User: What chemical problem does this site on the PKD domain-containing protein from Candidatus Acetothermia bacterium pose for an antibody Fv?

Target: MRACLLWVFLGFWALGATLQCSSFTPRPGETVTLTVEGAPAGASFRWDLDGDGRFELSTLEPHATVSVPAGLRVVRVEVVAAGRTELLAAAIVADPCLGAVRTLVPEGTTFLVQVAVQSKVPVIAPGFVEEIPKGFALEVVAEGGAFWRRAEKLEVIWPLVLDPGMTLVFSYRLYPPAGSTFQLSGLVSGYVEGRRVEVPIAGFFQP

Starting Fv: VH: EVQLVESGGGLVKPGGSLKLSCTASGFTISDDYMSWVRQTPEKRLEWVAFIQPNGGNKYYPDTVKGRFTISRDNAENTLYLQMSSLKSEDTAIYYCARKSQSEGGYWGLGTTLTVSS VL: DIQMTQSPSSLSASLGGRVTITCKASQDIEELTAWYQHKPGKGPRLLIHYADELQPGIPSRFSGSGSGRDYSFSISNLEPEDVATYYCLQYLFGYSFGAGTKLELK

Computed backbone of the complex, before any changes:
């Protein structure tokens, strides 16, 4: 259950296409496939796969592959059609132990946000912290069995062992002020053999 | 009205087995993490088992691991605790509990297990 | 295993008074602690989570505080309905309860 729907959104609707990935949380060195879905007919694609801000790969097909080392990689693609360019982005986070993917689904003026947590080894007390932009209201929709609180940040923890092959899910609804653009940032964490692991949350990334 | 009703407790000899049940009414357990917690005769509370909504991930403390199995039947809105190799230390009131912070946690009234020769 | 050492084991106090119960964890538990009220013949009732967050519907005369390994729980303006046993709980990993504090009124 590694593929997640990724949405790019703005304070107005500019979206016709989405950027998908075979896994947003690969093991370091694993090859992942990026796919643009919903592109206009006749589109071409310019990719920034190494995160350096340069779009050095051009394709006529709506997909590309990349292998990332341990850590965060922001990938971007320009979708070019009929004299227009749309920019899509996603965060890929490679870690040998733990990963989380954030997806956003628009619901009119609000967004349903899902954070899915998975591990590649047993992880004790997995949880995450989400940096919520100032002025945003938040409503928890599905706790997934977590303890949580919202002060300045959203803090979520599962007091259990997360085994490979299982997924923990926490869902919340965001209420942005009208016309807002925003970035979500956060860390997933847990304990592996007594050592704390902290990893950026992958998936949704504001271009 | 929201309720959790435990049943199946009783007197069992050491080494025996017993299965507890917990039936929910007034809500559906299918989206909730569920747990068993026990109160010993010394009035201490001890976590016993924890199960995720789809029944896949199950957690136990070392004191019961290998002897107790939590399970759920979401279609019957029922939680189970299968206990085997029972010891006198397992004597307790066993509570079924729903983990929900936003909708409030619910605990049943408990069912008593006595393990005695 | 994370141990929670709760004190005192019992308390006696007057109506309208204030009491404080403490729990010390065997390690830093990052404020992941809760306080439960347990009355005979009923299931335990969650009062406070994340050390200081009151559960909805719980009177504000209940409060919690603490950090690291050291946590406290207080009841002000004691009422007859507060007669109960109170437990702390850590939930950083697994669930570990304190031994309980029995509260009685004079």
């Amino acid at each position: 259950m590694r593929a997640c729907l990724l949405w790019v959104f703005l304070g107005f609707w500019a979206l016709g296409a989405t950027l998908q990935c075979s896994s947003f949380t690969p093991r370091p060195g694993e090859t992942v496939t990026l796919t643009v879905e919903g592109a206009p007919a006749g589109a071409s694609f310019r990719w920034d796969l190494d995160g350096d801000g340069r779009f050095e790969l051009s394709t006529l097909e709506p997909h590309a592959t990349v292998s990332v080392p341990a850590g965060l990689r922001v990938v971007r693609v320009e979708v070019v059609a009929a004299g227009r360019t749309e920019l899509l982005a996603a965060a890929i986070v490679a870690d040998p132990c733990l990963g989380a993917v954030r997806t956003l689904v628009p619901e009119g003026t609000t967004f349903l946000v899902q954070v899915a947590v998975q591990s590649k080894v047993p992880v004790i007390a997995p949880g995450f912290v989400e940096e919520i932009p100032k002025g945003f209201a938040l409503e928890v929709v599905a706790e997934g069995g977590a303890f949580w609180r919202r002060a300045e940040k959203l803090e979520v923890i599962w007091p259990l062992v997360l085994d490979p092959g299982m997924t923990l899910v926490f869902s919340y609804r965001l209420y942005p002020p009208a016309g807002s653009t925003f970035q979500l940032s956060g860390l997933v964490s847990g304990y592996v053999e007594g050592r704390r692991v902290e990893v950026p949350i992958a998936g949704f990334f504001q271009p | 009205e929201v309720q959790l009703v435990e049943s199946g407790g009783g007197l069992v000899k050491p080494g025996g087995s017993l299965k507890l049940s917990c039936t929910a009414s007034g809500f559906t357990i299918s989206d909730d993490y569920m747990s068993w917690v026990r109160q010993t005769p010394e009035k201490r509370l001890e976590w016993v088992a924890f199960i995720q909504p789809n029944g896949g991930n199950k957690y136990y403390p070392d004191t019961v691991k290998g002897r107790f199995t939590i399970s759920r039947d979401n279609a019957e809105n029922t939680l189970y605790l299968q206990m085997s190799s029972l010891k006198s230390e397992d004597t307790a009131i066993y509570y079924c509990a729903r983990k929900s912070q936003s909708e409030g946690g619910y605990w049943g009234l408990g069912t008593t297990l006595t393990v005695s020769s | 295993d994370i141990q929670m050492t709760q004190s005192p084991s019992s308390l006696s106090a007057s109506l309208g008074g204030r009491v404080t119960i403490t729990c010390k964890a065997s390690q830093d538990i990052e404020e992941l602690t809760a306080w439960y009220q347990h009355k005979p013949g009923k299931g335990p009732r969650l009062l406070i989570h994340y050390a200081d967050e009151l559960q909805p519907g719980i009177p504000s005369r209940f409060s919690g505080s603490g950090s690291g390994r050291d946590y406290s729980f207080s009841i002000s303006n004691l009422e007859p309905e507060d007669v109960a046993t109170y437990y702390c709980l850590q939930y950083l990993f697994g669930y570990s309860f304190g031994a309980g504090t029995k509260l009685e009124l004079k």

Expert: The target mixes greasy side chains (Phe147, Ile157, Pro159, Leu160) with exposed backbone at Gly144 and Gly145 and charges at Glu143 and Arg149. A binder must cover the former while satisfying the polar groups. Every structure and outcome here is computed, not measured. Numbering runs sequentially along each chain.

User: What about heavy-chain Tyr33Trp with light-chain Tyr91Phe and Phe93Tyr?

Expert: Tyr33 covers target Gly144 and Gly145, Tyr91 meets Phe147, Ile157 and Pro159, and Phe93 meets Ile124, Leu160 and Val161. The design ranks higher and becomes the parent sequence. Trp33 keeps a hydrogen bond to the Gly144 backbone and also reaches Leu160 and Leu168, while the other rings keep their partners. Wider hydrophobic coverage may help, though no swap is isolated.

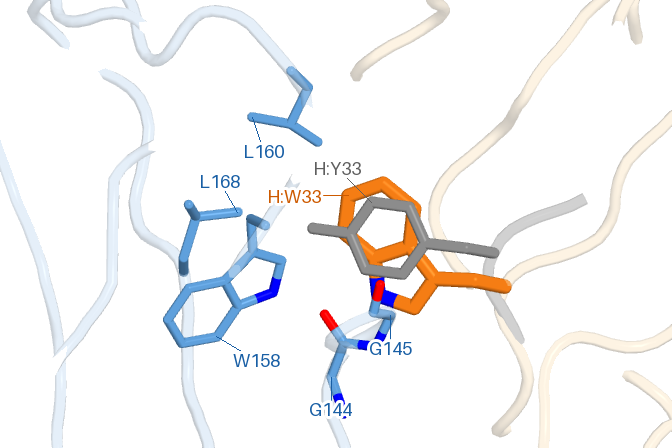
Heavy-chain Tyr33Trp near target Gly144, Gly145, Leu160 and Leu168, with the old side chain gray, the new orange and the target blue. The close-ups each come from a single predicted structure, whose polar contacts are dashed; the text follows the consensus of the predictions, so the two can differ.

User: And light-chain Leu92Lys with Tyr95Val?

Expert: Leu92 grazes target Ala125, Ile157 and Pro159; Tyr95 rests on Phe147 and Pro159. The modelled interaction gets stronger, so both carry forward. Lys92 remains peripheral, Val95 keeps only Phe147, and light-chain Glu30 loses its hydrogen bond to target Tyr191. These contacts do not explain the gain.

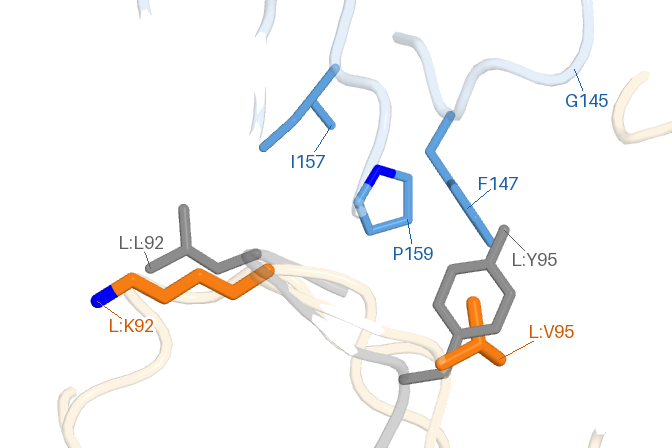
Light-chain Tyr95Val and Leu92Lys near target Phe147, Ile157 and Pro159.

User: How do light-chain Phe91Trp and Gly94Leu fare?

Expert: Phe91 sits against target Phe147, Ile157 and Pro159, and Gly94 hydrogen-bonds to Pro159 backbone to backbone. The design ranks far lower and is dropped. Both positions keep those contacts, but light-chain Val95 loses target Phe147. The added bulk may crowd the CDR-L3 loop.

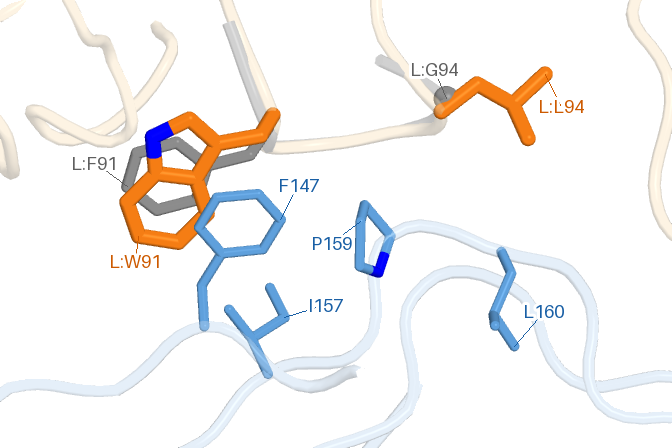
Light-chain Phe91Trp and Gly94Leu near target Phe147, Ile157, Pro159 and Leu160.

User: What about heavy-chain Lys99Phe with light-chain Gly94Val?

Expert: Lys99 lies over target Gly145 and Phe147 and hydrogen-bonds to the Ala146 backbone; Gly94 has its Pro159 bond. The pair is predicted to be advantageous and joins the parent sequence. Phe99 covers all three of lysine's partners, and Val94 trades its bond for packing on Leu160. Heavy-chain Lys65 gains a salt bridge to target Asp163, while Trp33 loses its hydrogen bond. Nonpolar side chains plausibly suit this surface better than a partly buried charge.

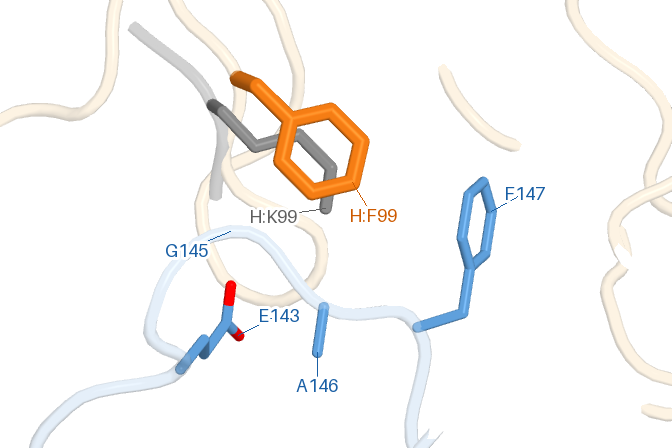
Heavy-chain Lys99Phe near target Glu143, Gly145, Ala146 and Phe147.

User: And heavy-chain Tyr59His with light-chain Phe91Trp?

Expert: Tyr59 spans target Leu160, Met166 and Leu168 and hydrogen-bonds to the Thr167 backbone; Phe91 holds its hydrophobic cluster. This ranks much lower and is discarded. No reliable binding arrangement emerges, so new contacts cannot be read. Trp91 is suspect, being shared with another large drop.

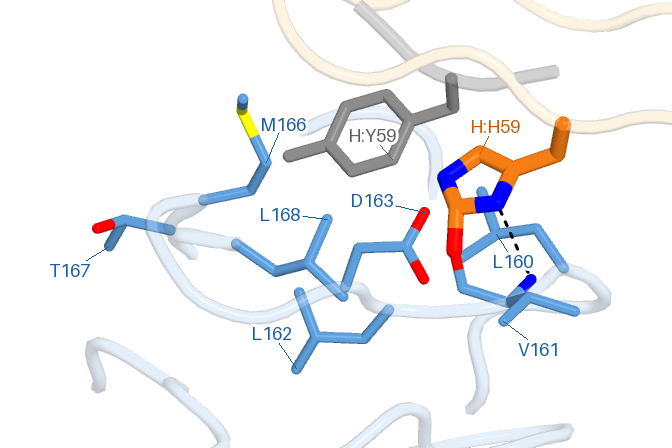
Heavy-chain Tyr59His near target Leu160, Met166, Thr167 and Leu168.

User: What of heavy-chain Tyr59Ser with light-chain His49Asp and Tyr93Trp?

Expert: Tyr59 has those same contacts, framework His49 touches target Arg149, and Tyr93 meets Ile124 and Tyr191. The combination is predicted to be severely damaging, so the parent sequence stays. Ser59 only hydrogen-bonds to the Val161 backbone, Asp49 leaves Arg149, and Trp93 keeps its partners. Losing tyrosine's broad packing is a likely contributor.

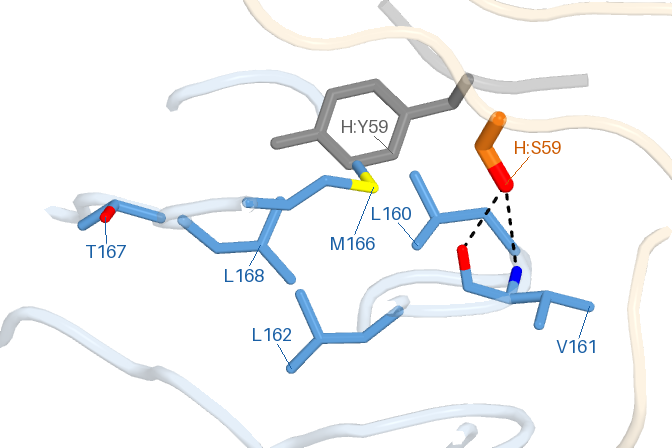
Heavy-chain Tyr59Ser near target Leu160, Val161, Met166 and Leu168.

User: How about heavy-chain Gln52Asn with light-chain Leu32Tyr?

Expert: Gln52 brushes target Thr167, and Leu32 leans on Ile157. The design ranks higher, and both swaps are kept. Asn52 has no lasting contact, while Tyr32 stays on Ile157. Heavy-chain Asn57 and Tyr59 gain packing on target Thr167 and Leu162 respectively, although light-chain 93 and 94 each lose a contact. The shorter residue may let CDR-H2 settle closer.

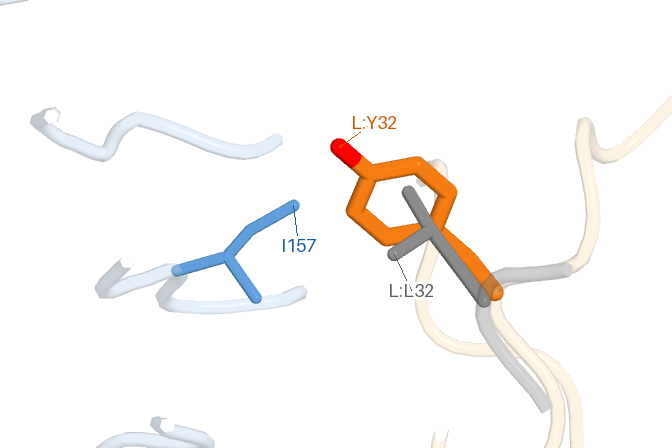
Light-chain Leu32Tyr beside target Ile157.

User: And heavy-chain Trp33Phe with Asn57Ser?

Expert: Trp33 covers target Gly144 and Gly145; Asn57 touches Thr167 and hydrogen-bonds to its backbone. The swaps are predicted to be tolerated, without gain, and are not adopted. Phe33 still covers the glycines, and Ser57 keeps the bond while touching Met166. Each apparently does its predecessor's job.

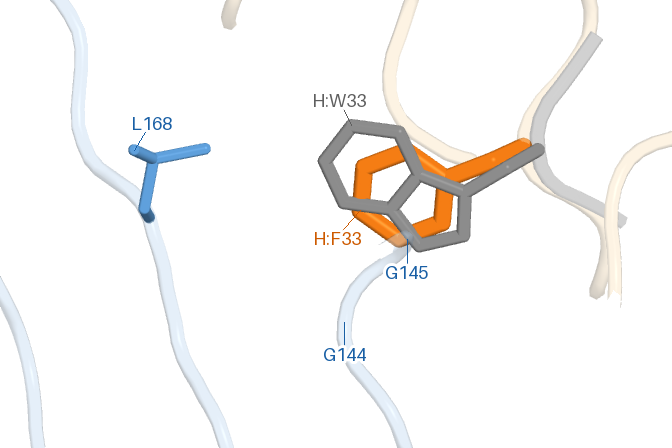
Heavy-chain Trp33Phe near target Gly144, Gly145 and Leu168.

User: What about heavy-chain Ser100Arg with light-chain Tyr32Arg?

Expert: Ser100 hydrogen-bonds to target Glu143, and Tyr32 contacts Ile157. The ranking hardly moves, and the parent sequence stands. Arg100 merely skims Glu143, and Arg32 skims Glu155. Neither forms a salt bridge, which may be why the added charge brings nothing.

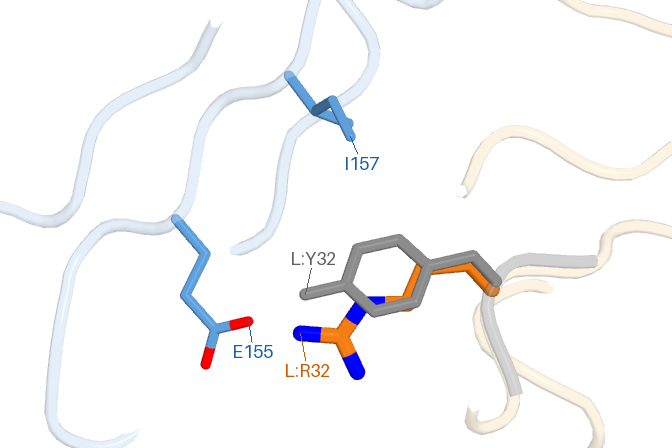
Light-chain Tyr32Arg near target Glu155 and Ile157.

User: And light-chain Phe91Tyr with Tyr93Val?

Expert: Phe91 contacts target Phe147, Ile157 and Pro159, and Tyr93 rests on Tyr191. The modelled interaction gets much weaker, and neither is kept. Tyr91 loses Pro159, Val93 shifts to Ile124, and heavy-chain Asn57 leaves target Thr167. A hydroxyl at 91 or a missing ring at 93 could be responsible.

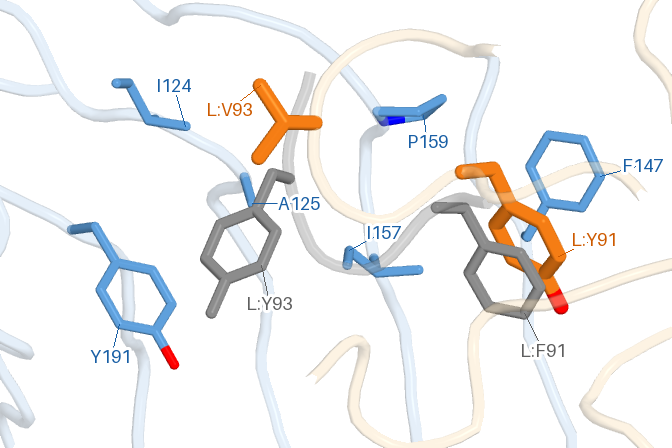
Light-chain Phe91Tyr and Tyr93Val near target Ile124, Phe147, Ile157, Pro159 and Tyr191.

User: How do heavy-chain Ser100Arg and Ser102Ile do?

Expert: Both serines hydrogen-bond to target Glu143. The design ranks about level, leaving the parent sequence unchanged. Arg100 makes only glancing contact, while Ile102 keeps a backbone bond to Glu143 and packs against Trp148. That packing may offset the lost side-chain bonds.

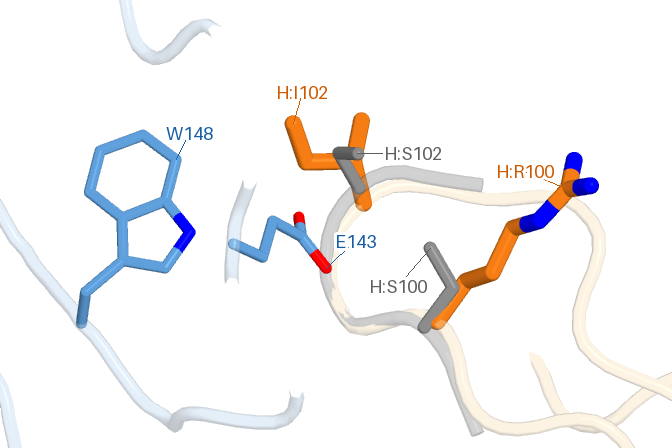
Heavy-chain Ser102Ile and Ser100Arg near target Glu143 and Trp148.

User: What about light-chain Tyr50Ile with Glu53Leu?

Expert: Tyr50 lies against target Arg149, and Glu53 forms a salt bridge with it. The pair is predicted to be strongly damaging and is set aside. Ile50 still touches Arg149, but Leu53 has no consistent partner. The arginine probably misses both the countercharge and the aromatic face.

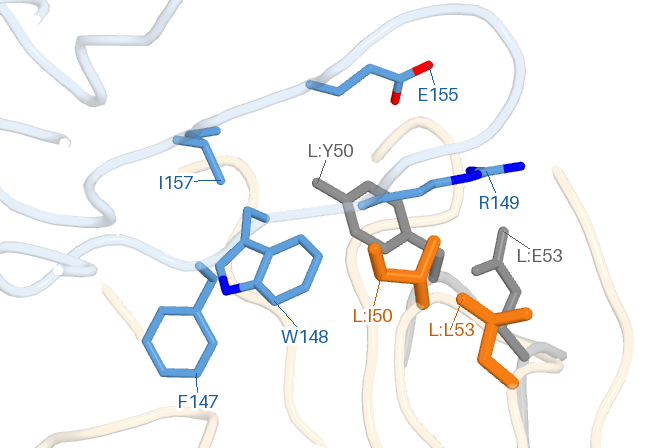
Light-chain Tyr50Ile and Glu53Leu near target Trp148, Arg149 and Glu155.

User: And heavy-chain Trp33Phe with light-chain Val94Gly?

Expert: Trp33 covers the target's two glycines, and Val94 now contacts Ile124. This ranks far lower and is not retained. Phe33 keeps its contacts, but Gly94 only grazes Pro159 and Leu160, and heavy-chain Trp47 loses target Leu160. Since Phe33 is tolerated alongside Ser57, removing valine's side chain is the likelier cause.

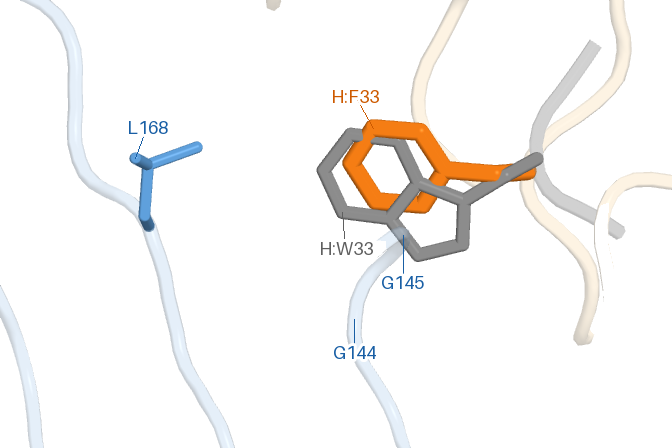
Heavy-chain Trp33Phe beside target Gly144, Gly145 and Leu168.

User: What of heavy-chain Asn57Thr with light-chain Val94Ile?

Expert: Asn57 hydrogen-bonds to the target's Thr167 backbone, and Val94 touches Ile124. The modelled interaction weakens sharply, so the parent sequence remains. Thr57 and heavy-chain Tyr59 both lack bonds to Thr167, and Ile94 moves onto Leu160. Either threonine's branching or isoleucine's extra bulk may disturb the fit.

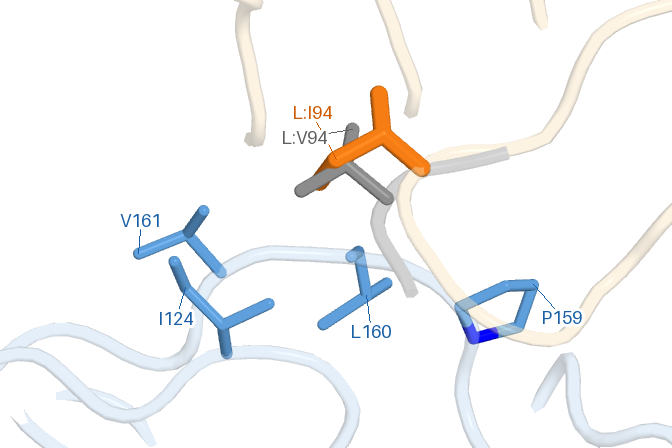
Light-chain Val94Ile near target Ile124, Pro159, Leu160 and Val161.

User: Which design is best overall, and what does this target want?

Expert: The best carries heavy-chain Tyr33Trp, Gln52Asn and Lys99Phe, plus light-chain Leu32Tyr, Tyr91Phe, Leu92Lys, Phe93Tyr, Gly94Val and Tyr95Val. It ranks far above the start, with a confidently predicted interface.

Final Fv: VH: EVQLVESGGGLVKPGGSLKLSCTASGFTISDDWMSWVRQTPEKRLEWVAFINPNGGNKYYPDTVKGRFTISRDNAENTLYLQMSSLKSEDTAIYYCARFSQSEGGYWGLGTTLTVSS VL: DIQMTQSPSSLSASLGGRVTITCKASQDIEEYTAWYQHKPGKGPRLLIHYADELQPGIPSRFSGSGSGRDYSFSISNLEPEDVATYYCLQFKYVVSFGAGTKLELK

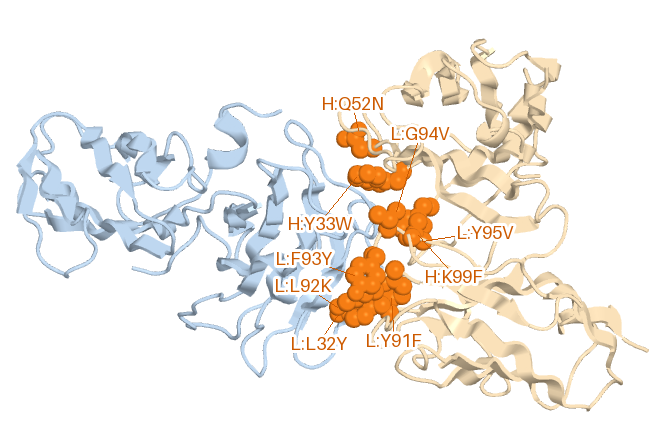
The whole final complex, target pale blue and binder pale orange, with side chains that differ from the start as orange spheres.

The predictions favor aromatic cover: heavy-chain Trp or Phe at 33 and Phe99 over the target's Gly144 to Phe147 stretch, heavy-chain Tyr59 across Leu160, Leu162, Met166 and Leu168, and light-chain Phe91 against Phe147, Ile157 and Pro159. Light-chain 93 appears to want a ring near target Tyr191, and 94 a valine-sized side chain.

They also favor matched polar partners: heavy-chain Asn or Ser at 57 for the target's Thr167 backbone, the CDR-H3 backbone for Glu143, and light-chain Tyr50 and Glu53 for Arg149. Heavy-chain 100 and 102 and light-chain 32 look more permissive.

They disfavor enlarging light-chain 91, resizing light-chain Val94, shrinking heavy-chain Tyr59 and stripping target Arg149 of its partners, although each inference comes from swaps made in combination.